The target is a NIPSNAP domain-containing protein from Paenibacillus. The site, approached here by a 112-residue nanobody, is formed by helices, loops and part of a strand.

Target sequence: MCKVFVEYTIDQENRLTYLYYMQKIIKQTGLELFEGTDQPGLFIEIWSDVNYTDYESMKIERLNPIKGSVWESFEDMILGGLSKLHIWHFSNPHTE

Starting nanobody: EVQLVESGGGLVQAGGSLRLSCVASGITLGLSTMAWYRQPPGNERDWVATILKSKTDYADSVKGRFTVSRDNAKNTLYLQMNSLEPEDTATYYCWDFLKNIWGQGTLVTVSS

The predicted pose of the binder on its target:
Amino acid sequence: MCKVFVEYTIDQENRLTYLYYMQKIIKQTGLELFEGTDQPGLFIEIWSDVNYTDYESMKIERLNPIKGSVWESFEDMILGGLSKLHIWHFSNPHTE
Amino acid sequence: EVQLVESGGGLVQAGGSLRLSCVASGITLGLSTMAWYRQPPGNERDWVATILKSKTDYADSVKGRFTVSRDNAKNTLYLQMNSLEPEDTATYYCWDFLKNIWGQGTLVTVSS
């Protein structure tokens, strides 16, 4: 099983707009979204069943959003901009 | 470059069937919702069908007659259209939610 984790902090003045926006994205992707219990404004997206090739494409798109895409406005909402968006691919550990 | 290309449209008699294809390049299908829309001549674009993973949904006007499916190996979205009616005449478009991109469309004409 593979998962992609996307982490960023949302500027508090954008929090309500961000959450409204993410409701639509969650519905249309099935990603799981969490906020830091002790770190308000820190969000993590968890994407299930994303292989490494798709992760590579996703990383490029999230850091360099296509004009008109759902990700285009994220630069303005993320504290510190897209340079502070972090994304990782994790898979089940091998027992070899 | 990210693209969606529809094909399979044409002229068909009422009661007939067609299968439309939407081939994606530069993206992998399956990460988010994809949909079929149609635009009848002189009208606005209407929603037809949606697929996310294995879950599908249909407009009432096509339910039971149309089936959306996906072939991930071919990176292709399909629309099987059965029992076609003249009111199904339209340009059919596929759409990807995350990229917010449309194909160029494929024309379906159903003659009475």

Residues are numbered sequentially along each chain, not by an antibody scheme. The target's site includes Ile25, Gln28, Thr29, Asp54, Ser57, Met58, Glu61 and Trp71 in helices, Trp47 in a strand, and Val50, Ile66, Gly68 and Val70 in loops. All structures and binding effects here are computed, and only experiments could confirm them. Each design is made from, and compared with, the best one so far, called the parent.

Problem. Is predicted binding enhanced by the variant carrying L52I in CDR2 and L98K in CDR3?

Solution. No, it is greatly diminished. In the parent, binder Leu52 rests on target Gln28 and Thr29, while binder Leu98 sits among target Thr29, Trp47, Val70 and Trp71. The variant cannot be placed reliably on the target. A charge in that largely nonpolar patch is a plausible cause, but the two changes are not separated.

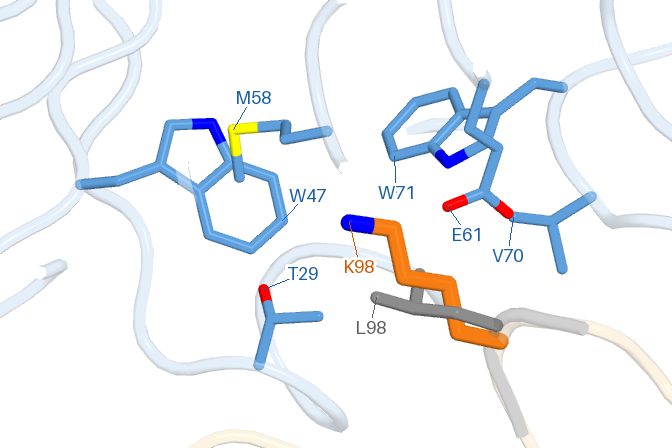
L98K laid onto the parent's pose near target Thr29, Trp47, Val70 and Trp71, with the old side chain gray, the new one orange and target residues blue. In every panel, a dashed line is a polar contact in that particular model; the description keeps to bonds found in a majority of the models.

Problem. Does K99R, in CDR3, leave predicted binding intact?

Solution. Yes, and it improves it, so this design becomes the parent. Binder Arg99 keeps the lysine's salt bridge to target Glu61, although it loses contact with target Ile66, and binder Asn100 loses its hydrogen bond to the backbone of target Gly68. Arginine's broad guanidinium group may pair better with the carboxylate, but the contacts alone do not explain the gain.

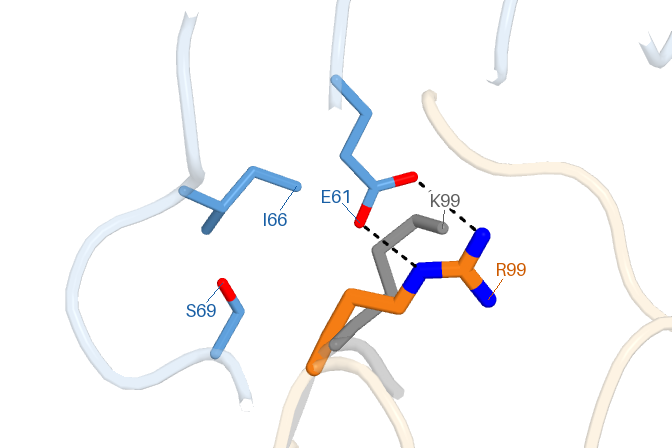
K99R with target Glu61, Ile66 and Ser69.

Problem. Determine whether predicted binding rises after N100F in CDR3.

Solution. No, it falls steeply. Binder Asn100 only grazes target Gly68, yet with phenylalanine no trustworthy complex emerges. So faint a contact hardly accounts for the loss; perhaps the bulky ring crowds the target's loop or distorts CDR3.

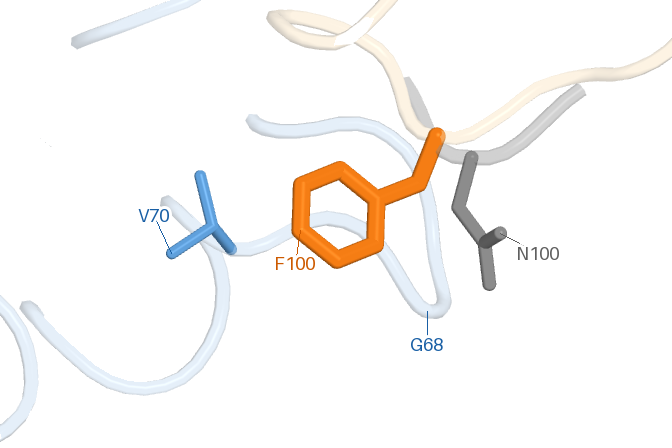
N100F with target Gly68 and Val70.

Problem. What does F97Q, in CDR3, do to the modelled strength of the complex?

Solution. It weakens it greatly. Binder Phe97 lies against target Ile25, Gln28 and Val70, and with glutamine the binding arrangement becomes uncertain. A flexible polar amide is probably a poor substitute for a ring that covers two aliphatic side chains.

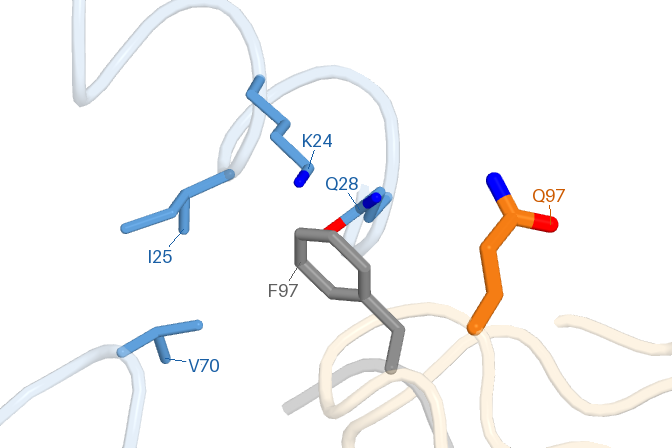
F97Q with target Lys24, Ile25, Gln28 and Val70.

Problem. Do S32A and T33A, made together in CDR1, favour binding or disfavour it?

Solution. They strongly disfavour it in the prediction. Binder Thr33 hydrogen-bonds to both the backbone and the side chain of target Gln28, whereas Ala33 merely leans on it. Binder position 32 also loses its light touch on target Gln28 and Thr29. The bond from binder Asn100 to target Gly68 returns without rescuing the design. The lost threonine bonds are a likely cause, though neither change is tested alone.

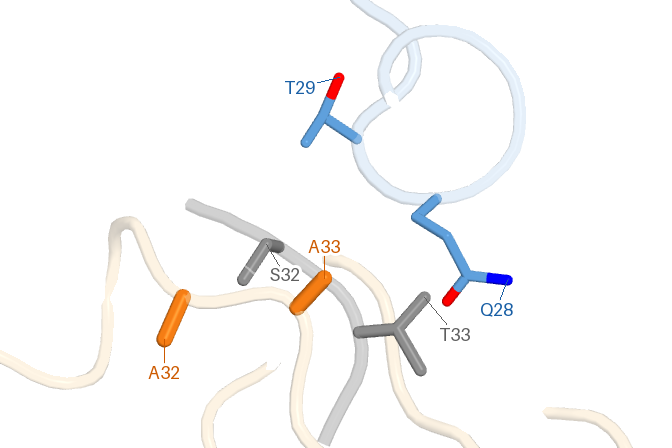
S32A and T33A with target Gln28 and Thr29.

Problem. Is predicted binding enhanced by the S32G variant?

Solution. Yes, it is enhanced, and S32G joins K99R in the parent. Binder Gly32 skims target Gln28 and Thr29 just as serine does. The gains lie nearby: binder Thr28 now hydrogen-bonds to target Ser57, and binder Leu31 meets target Met58. Glycine's small size and backbone freedom may let CDR1 settle more closely.

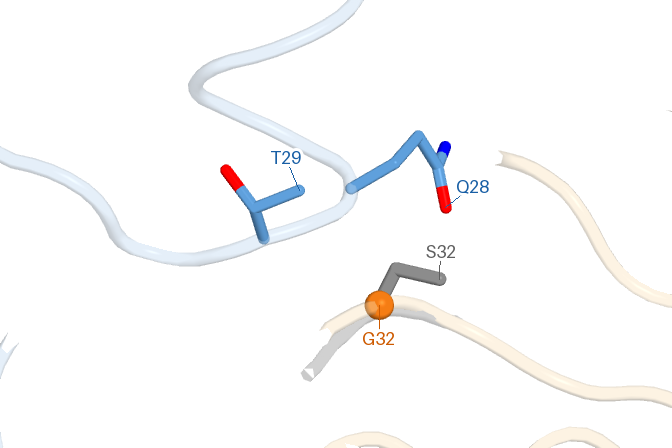
S32G with target Gln28 and Thr29.

Problem. Does K53L, in CDR2, leave predicted binding intact?

Solution. No, it impairs it severely. Binder Lys53 brushes target Thr29 and Ser48; with leucine the nanobody shifts, and this position brushes target Val50 and Asp54 instead. Binder Thr28 loses its bond to target Ser57, and binder Leu31 leaves target Val50. The cost seems to come from the shift, which unseats part of CDR1.

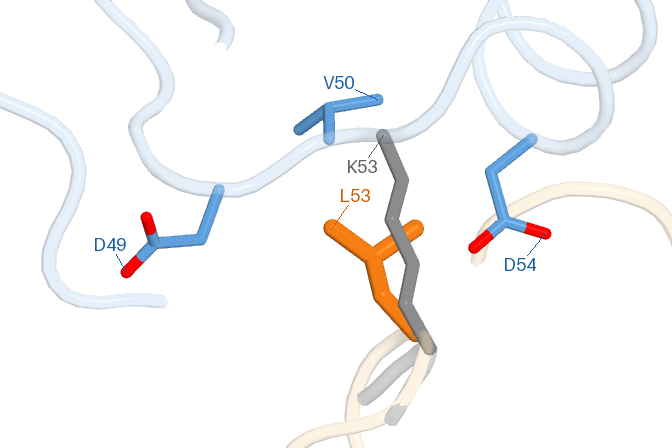
K53L with target Asp49, Val50 and Asp54, the parent laid onto the new pose.

Problem. Determine whether predicted binding rises after T28P in CDR1.

Solution. No, it stays about flat, and the parent is kept. Binder Thr28 touches target Asp54 and hydrogen-bonds to target Ser57. Proline has no hydroxyl for that bond but lies against both residues, apparently an even trade.

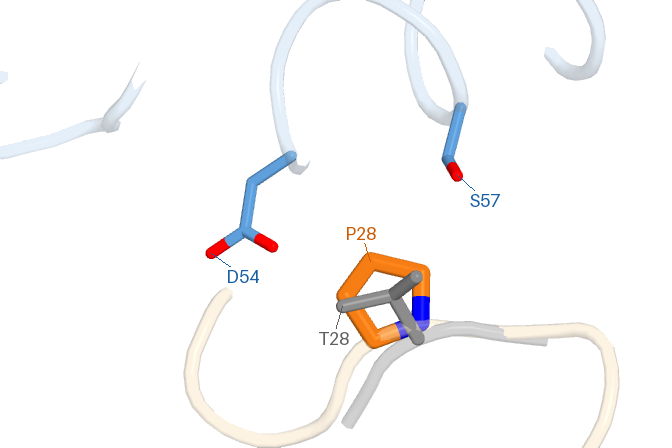
T28P with target Asp54 and Ser57.

Problem. What do T28N and L31V, both in CDR1, do to the modelled strength of the complex?

Solution. They weaken it. Binder Asn28 touches target Ser57 but lacks threonine's hydrogen bond and its contact with target Asp54. Binder Val31 keeps target Val50 and exchanges target Met58 for Asp54. A new bond from binder Lys53 to the backbone of target Ser48 does not compensate. Valine may be too short to reach the methionine, but either change could be responsible.

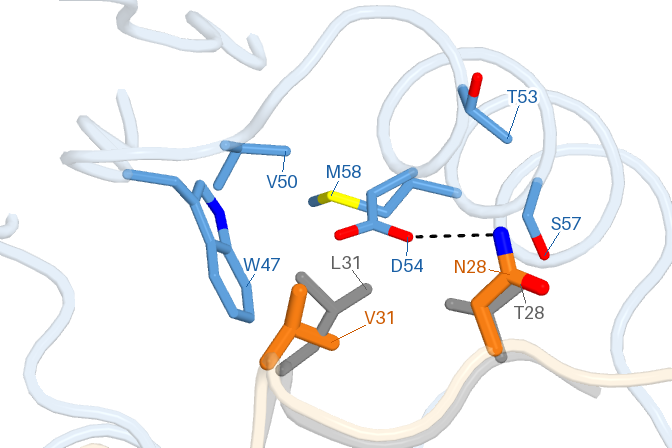
T28N and L31V with target Val50, Asp54, Ser57 and Met58.

Problem. Does D57E, in CDR2, favour predicted binding or disfavour it?

Solution. Neither, it seems, and the change is not kept. Binder position 57 makes no lasting contact with the target as either aspartate or glutamate, so a longer side chain of the same charge presumably has little to affect.

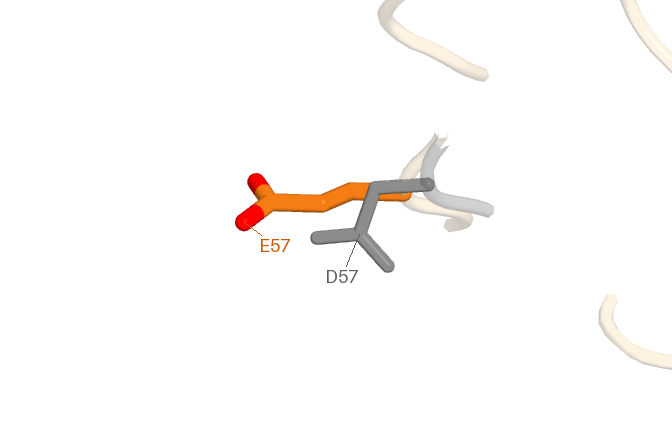
D57E, with no target residue close enough to be drawn.

Problem. Is predicted binding enhanced by the L52K variant?

Solution. No, it is greatly diminished. Binder Leu52 covers target Gln28 and Thr29, while lysine keeps only the glutamine. The bond between binder Thr28 and target Ser57 also disappears. Leucine's branched nonpolar end probably fits this helix surface better than a flexible, charged chain.

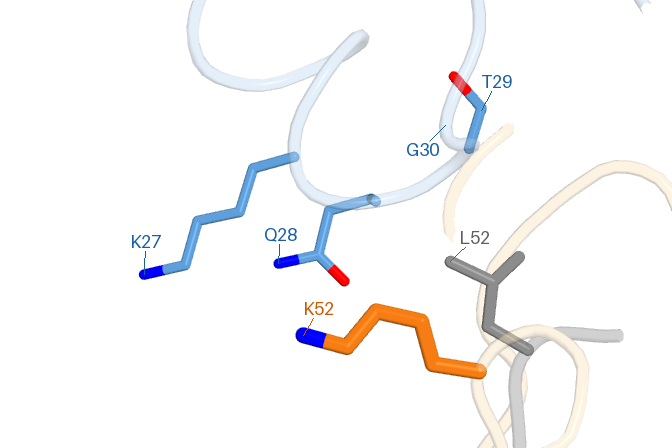
L52K with target Lys27, Gln28, Thr29 and Gly30.

Problem. Does G32H leave predicted binding intact?

Solution. No, it impairs it severely. Histidine, like glycine, makes only glancing contact with target Gln28 and Thr29. Meanwhile binder Thr28 loses its bond to target Ser57, and binder Leu98 parts from target Thr29. Bulk here appears to disturb both CDR1 and CDR3 while adding nothing of its own.

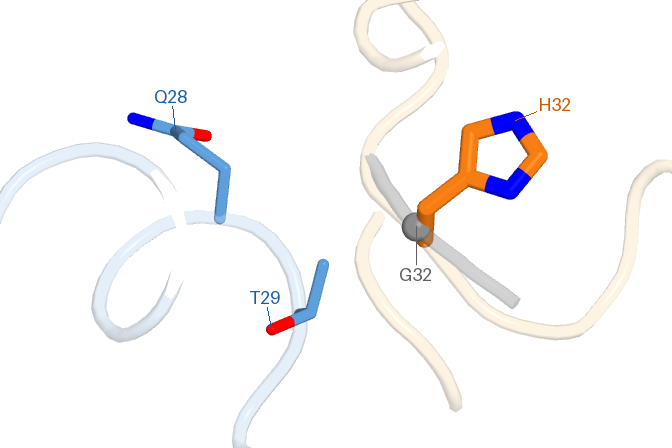
G32H with target Gln28 and Thr29.

Problem. Determine whether predicted binding rises after F97L and N100H together.

Solution. No, it falls steeply. The parent sets binder Phe97 against target Ile25, Gln28 and Val70, and binder Asn100 near target Gly68; the variant finds no dependable placement. Leucine is nonpolar but lacks the flat ring, while histidine adds a ring where phenylalanine has already fared poorly. Either change, or both, could cause the loss.

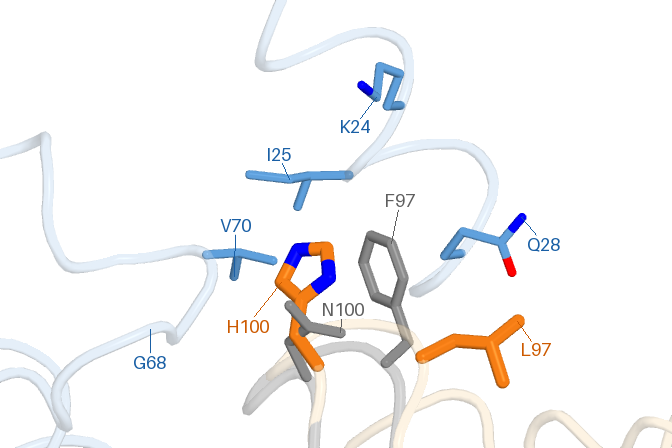
F97L and N100H laid onto the parent's pose near target Ile25, Gln28, Gly68 and Val70.

Problem. What does F97N do to the modelled strength of the complex?

Solution. It weakens it greatly. As with glutamine, replacing the ring with an amide leaves the nanobody's position unresolved. The two single changes suggest that target Ile25 and Val70 need a large nonpolar partner.

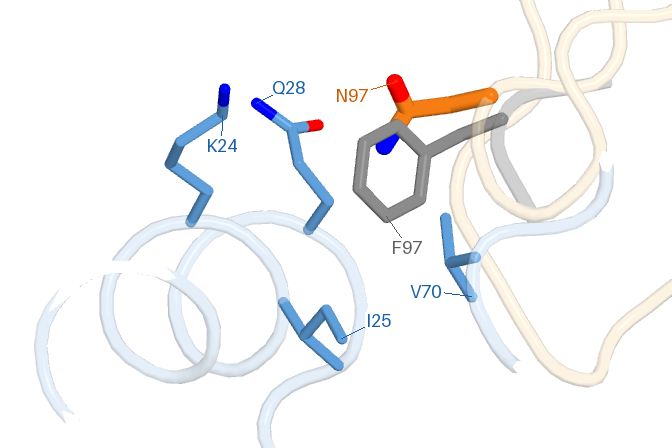
F97N laid onto the parent's pose near target Lys24, Ile25, Gln28 and Val70.

Problem. Does T33K favour predicted binding or disfavour it?

Solution. It disfavours it. Binder Lys33 still lies against target Gln28, keeping the backbone-to-backbone hydrogen bond and a bond to the glutamine's side chain. What goes is threonine's additional bond to that residue's backbone, which a short, hydroxyl-bearing side chain seems better placed to make.

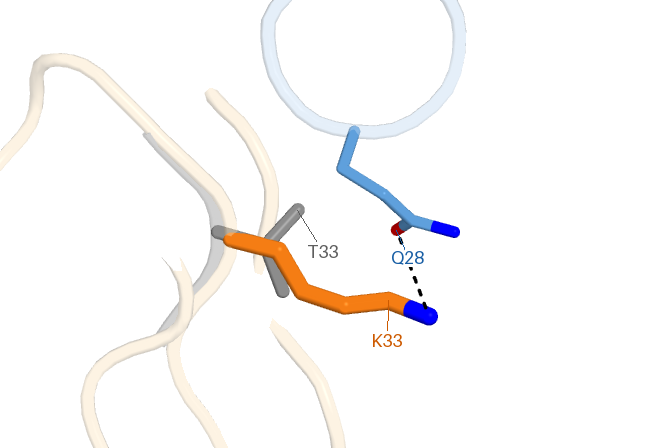
T33K with target Gln28.

Problem. Does L98Q leave predicted binding intact?

Solution. No, it impairs it severely. Binder Leu98 nestles against target Thr29 and Trp71 and shares a backbone hydrogen bond with target Val70. Glutamine yields no convincing bound structure. Since the two side chains are similar in size, polarity is the likelier fault, in keeping with the earlier design containing L98K.

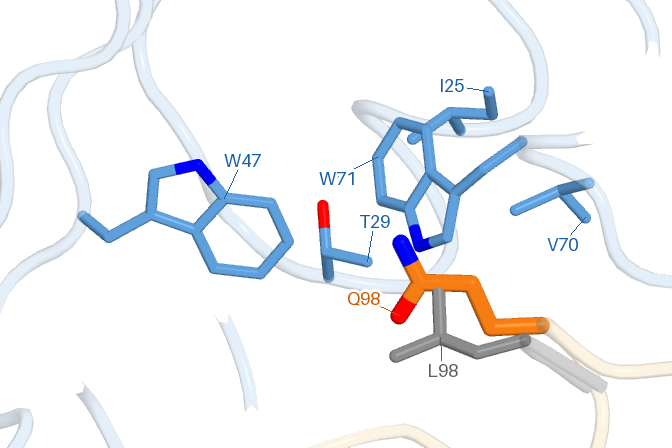
L98Q laid onto the parent's pose near target Ile25, Thr29, Trp47, Val70 and Trp71.

Problem. Determine whether predicted binding rises after T28P and M34N, both in CDR1.

Solution. Yes, it rises, and both changes enter the parent. Binder Pro28 again trades the hydrogen bond to target Ser57 for close contact with it, while still touching target Asp54. Binder position 34 has no stable target contact before or after. T28P alone is about neutral, which points to M34N or the combination, perhaps through loop shape; the contacts do not reveal how.

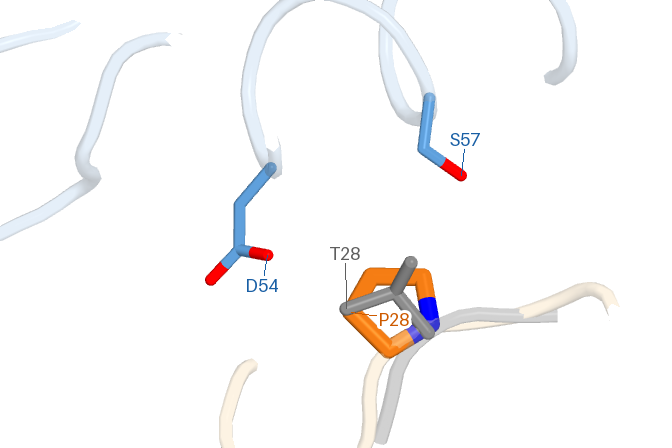
T28P with target Asp54 and Ser57.

Problem. What does G32F do to the modelled strength of the complex?

Solution. It weakens it greatly. Binder Phe32 reaches target Trp47, in place of glycine's faint contact with target Gln28 and Thr29. An aromatic contact sounds attractive, but, as with histidine, the loop probably cannot take a large side chain here without cost.

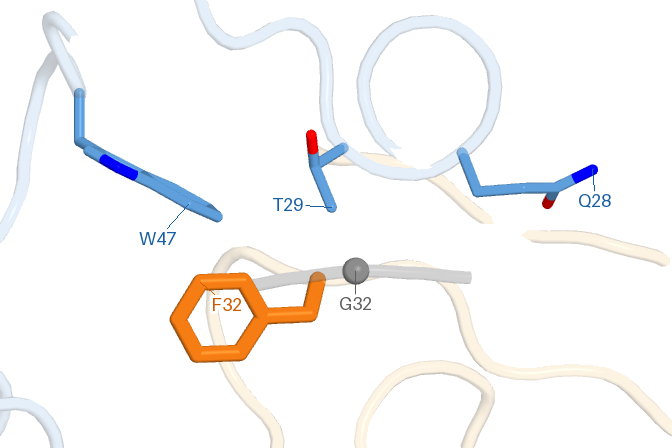
G32F with target Gln28, Thr29 and Trp47.

Problem. Does P28N favour predicted binding or disfavour it?

Solution. Neither, it seems, so proline stays. Binder Asn28 hydrogen-bonds to target Asp54 and Ser57, the same residues that proline rests against, and this polar surface apparently accepts either approach. That hints that L31V causes the earlier loss with T28N, although the parents differ.

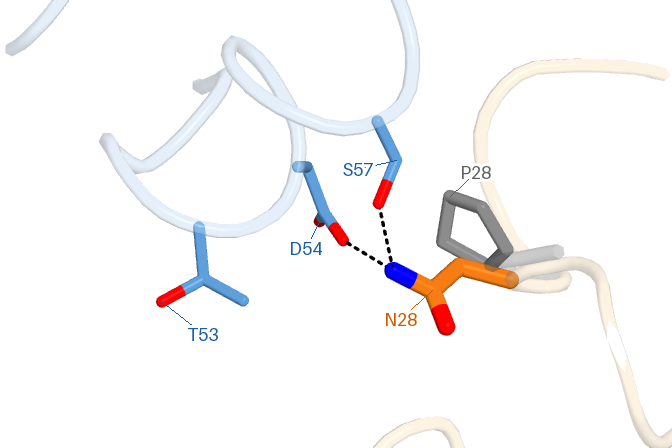
P28N with target Thr53, Asp54 and Ser57.

The best design overall carries T28P, S32G, M34N and K99R. It is predicted to bind far better than the starting nanobody, and its interface is modelled with confidence.

Final nanobody: EVQLVESGGGLVQAGGSLRLSCVASGIPLGLGTNAWYRQPPGNERDWVATILKSKTDYADSVKGRFTVSRDNAKNTLYLQMNSLEPEDTATYYCWDFLRNIWGQGTLVTVSS

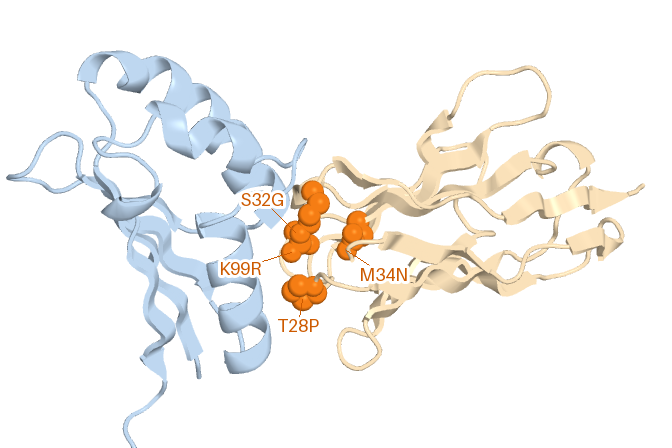
The final complex, with the target pale blue, the binder pale orange and the side chains that differ from the start as orange spheres.

The predictions favour a binder whose CDR3 covers the target's nonpolar patch: an aromatic Phe97 over target Ile25 and Val70, and a nonpolar Leu98 against target Thr29 and Trp71, its backbone bonded to target Val70. Beside them, binder Arg99 is preferred to lysine as the partner for target Glu61. Around target Gln28, they favour the hydrogen bonds of binder Thr33 and the cover given by binder Leu52.

In CDR1, they favour glycine at binder position 32, with binder Leu31 reaching target Val50 and Met58. Binder position 28 tolerates threonine, proline or asparagine opposite target Asp54 and Ser57, and binder Asn34 is favoured in company with Pro28, despite making no stable contact. The binder changes they warn against are polar side chains at 97 or 98, lysine at 33 or 52, leucine at 53, and bulky rings at 32 or 100, even though the parent's residues at those last three positions scarcely meet the target.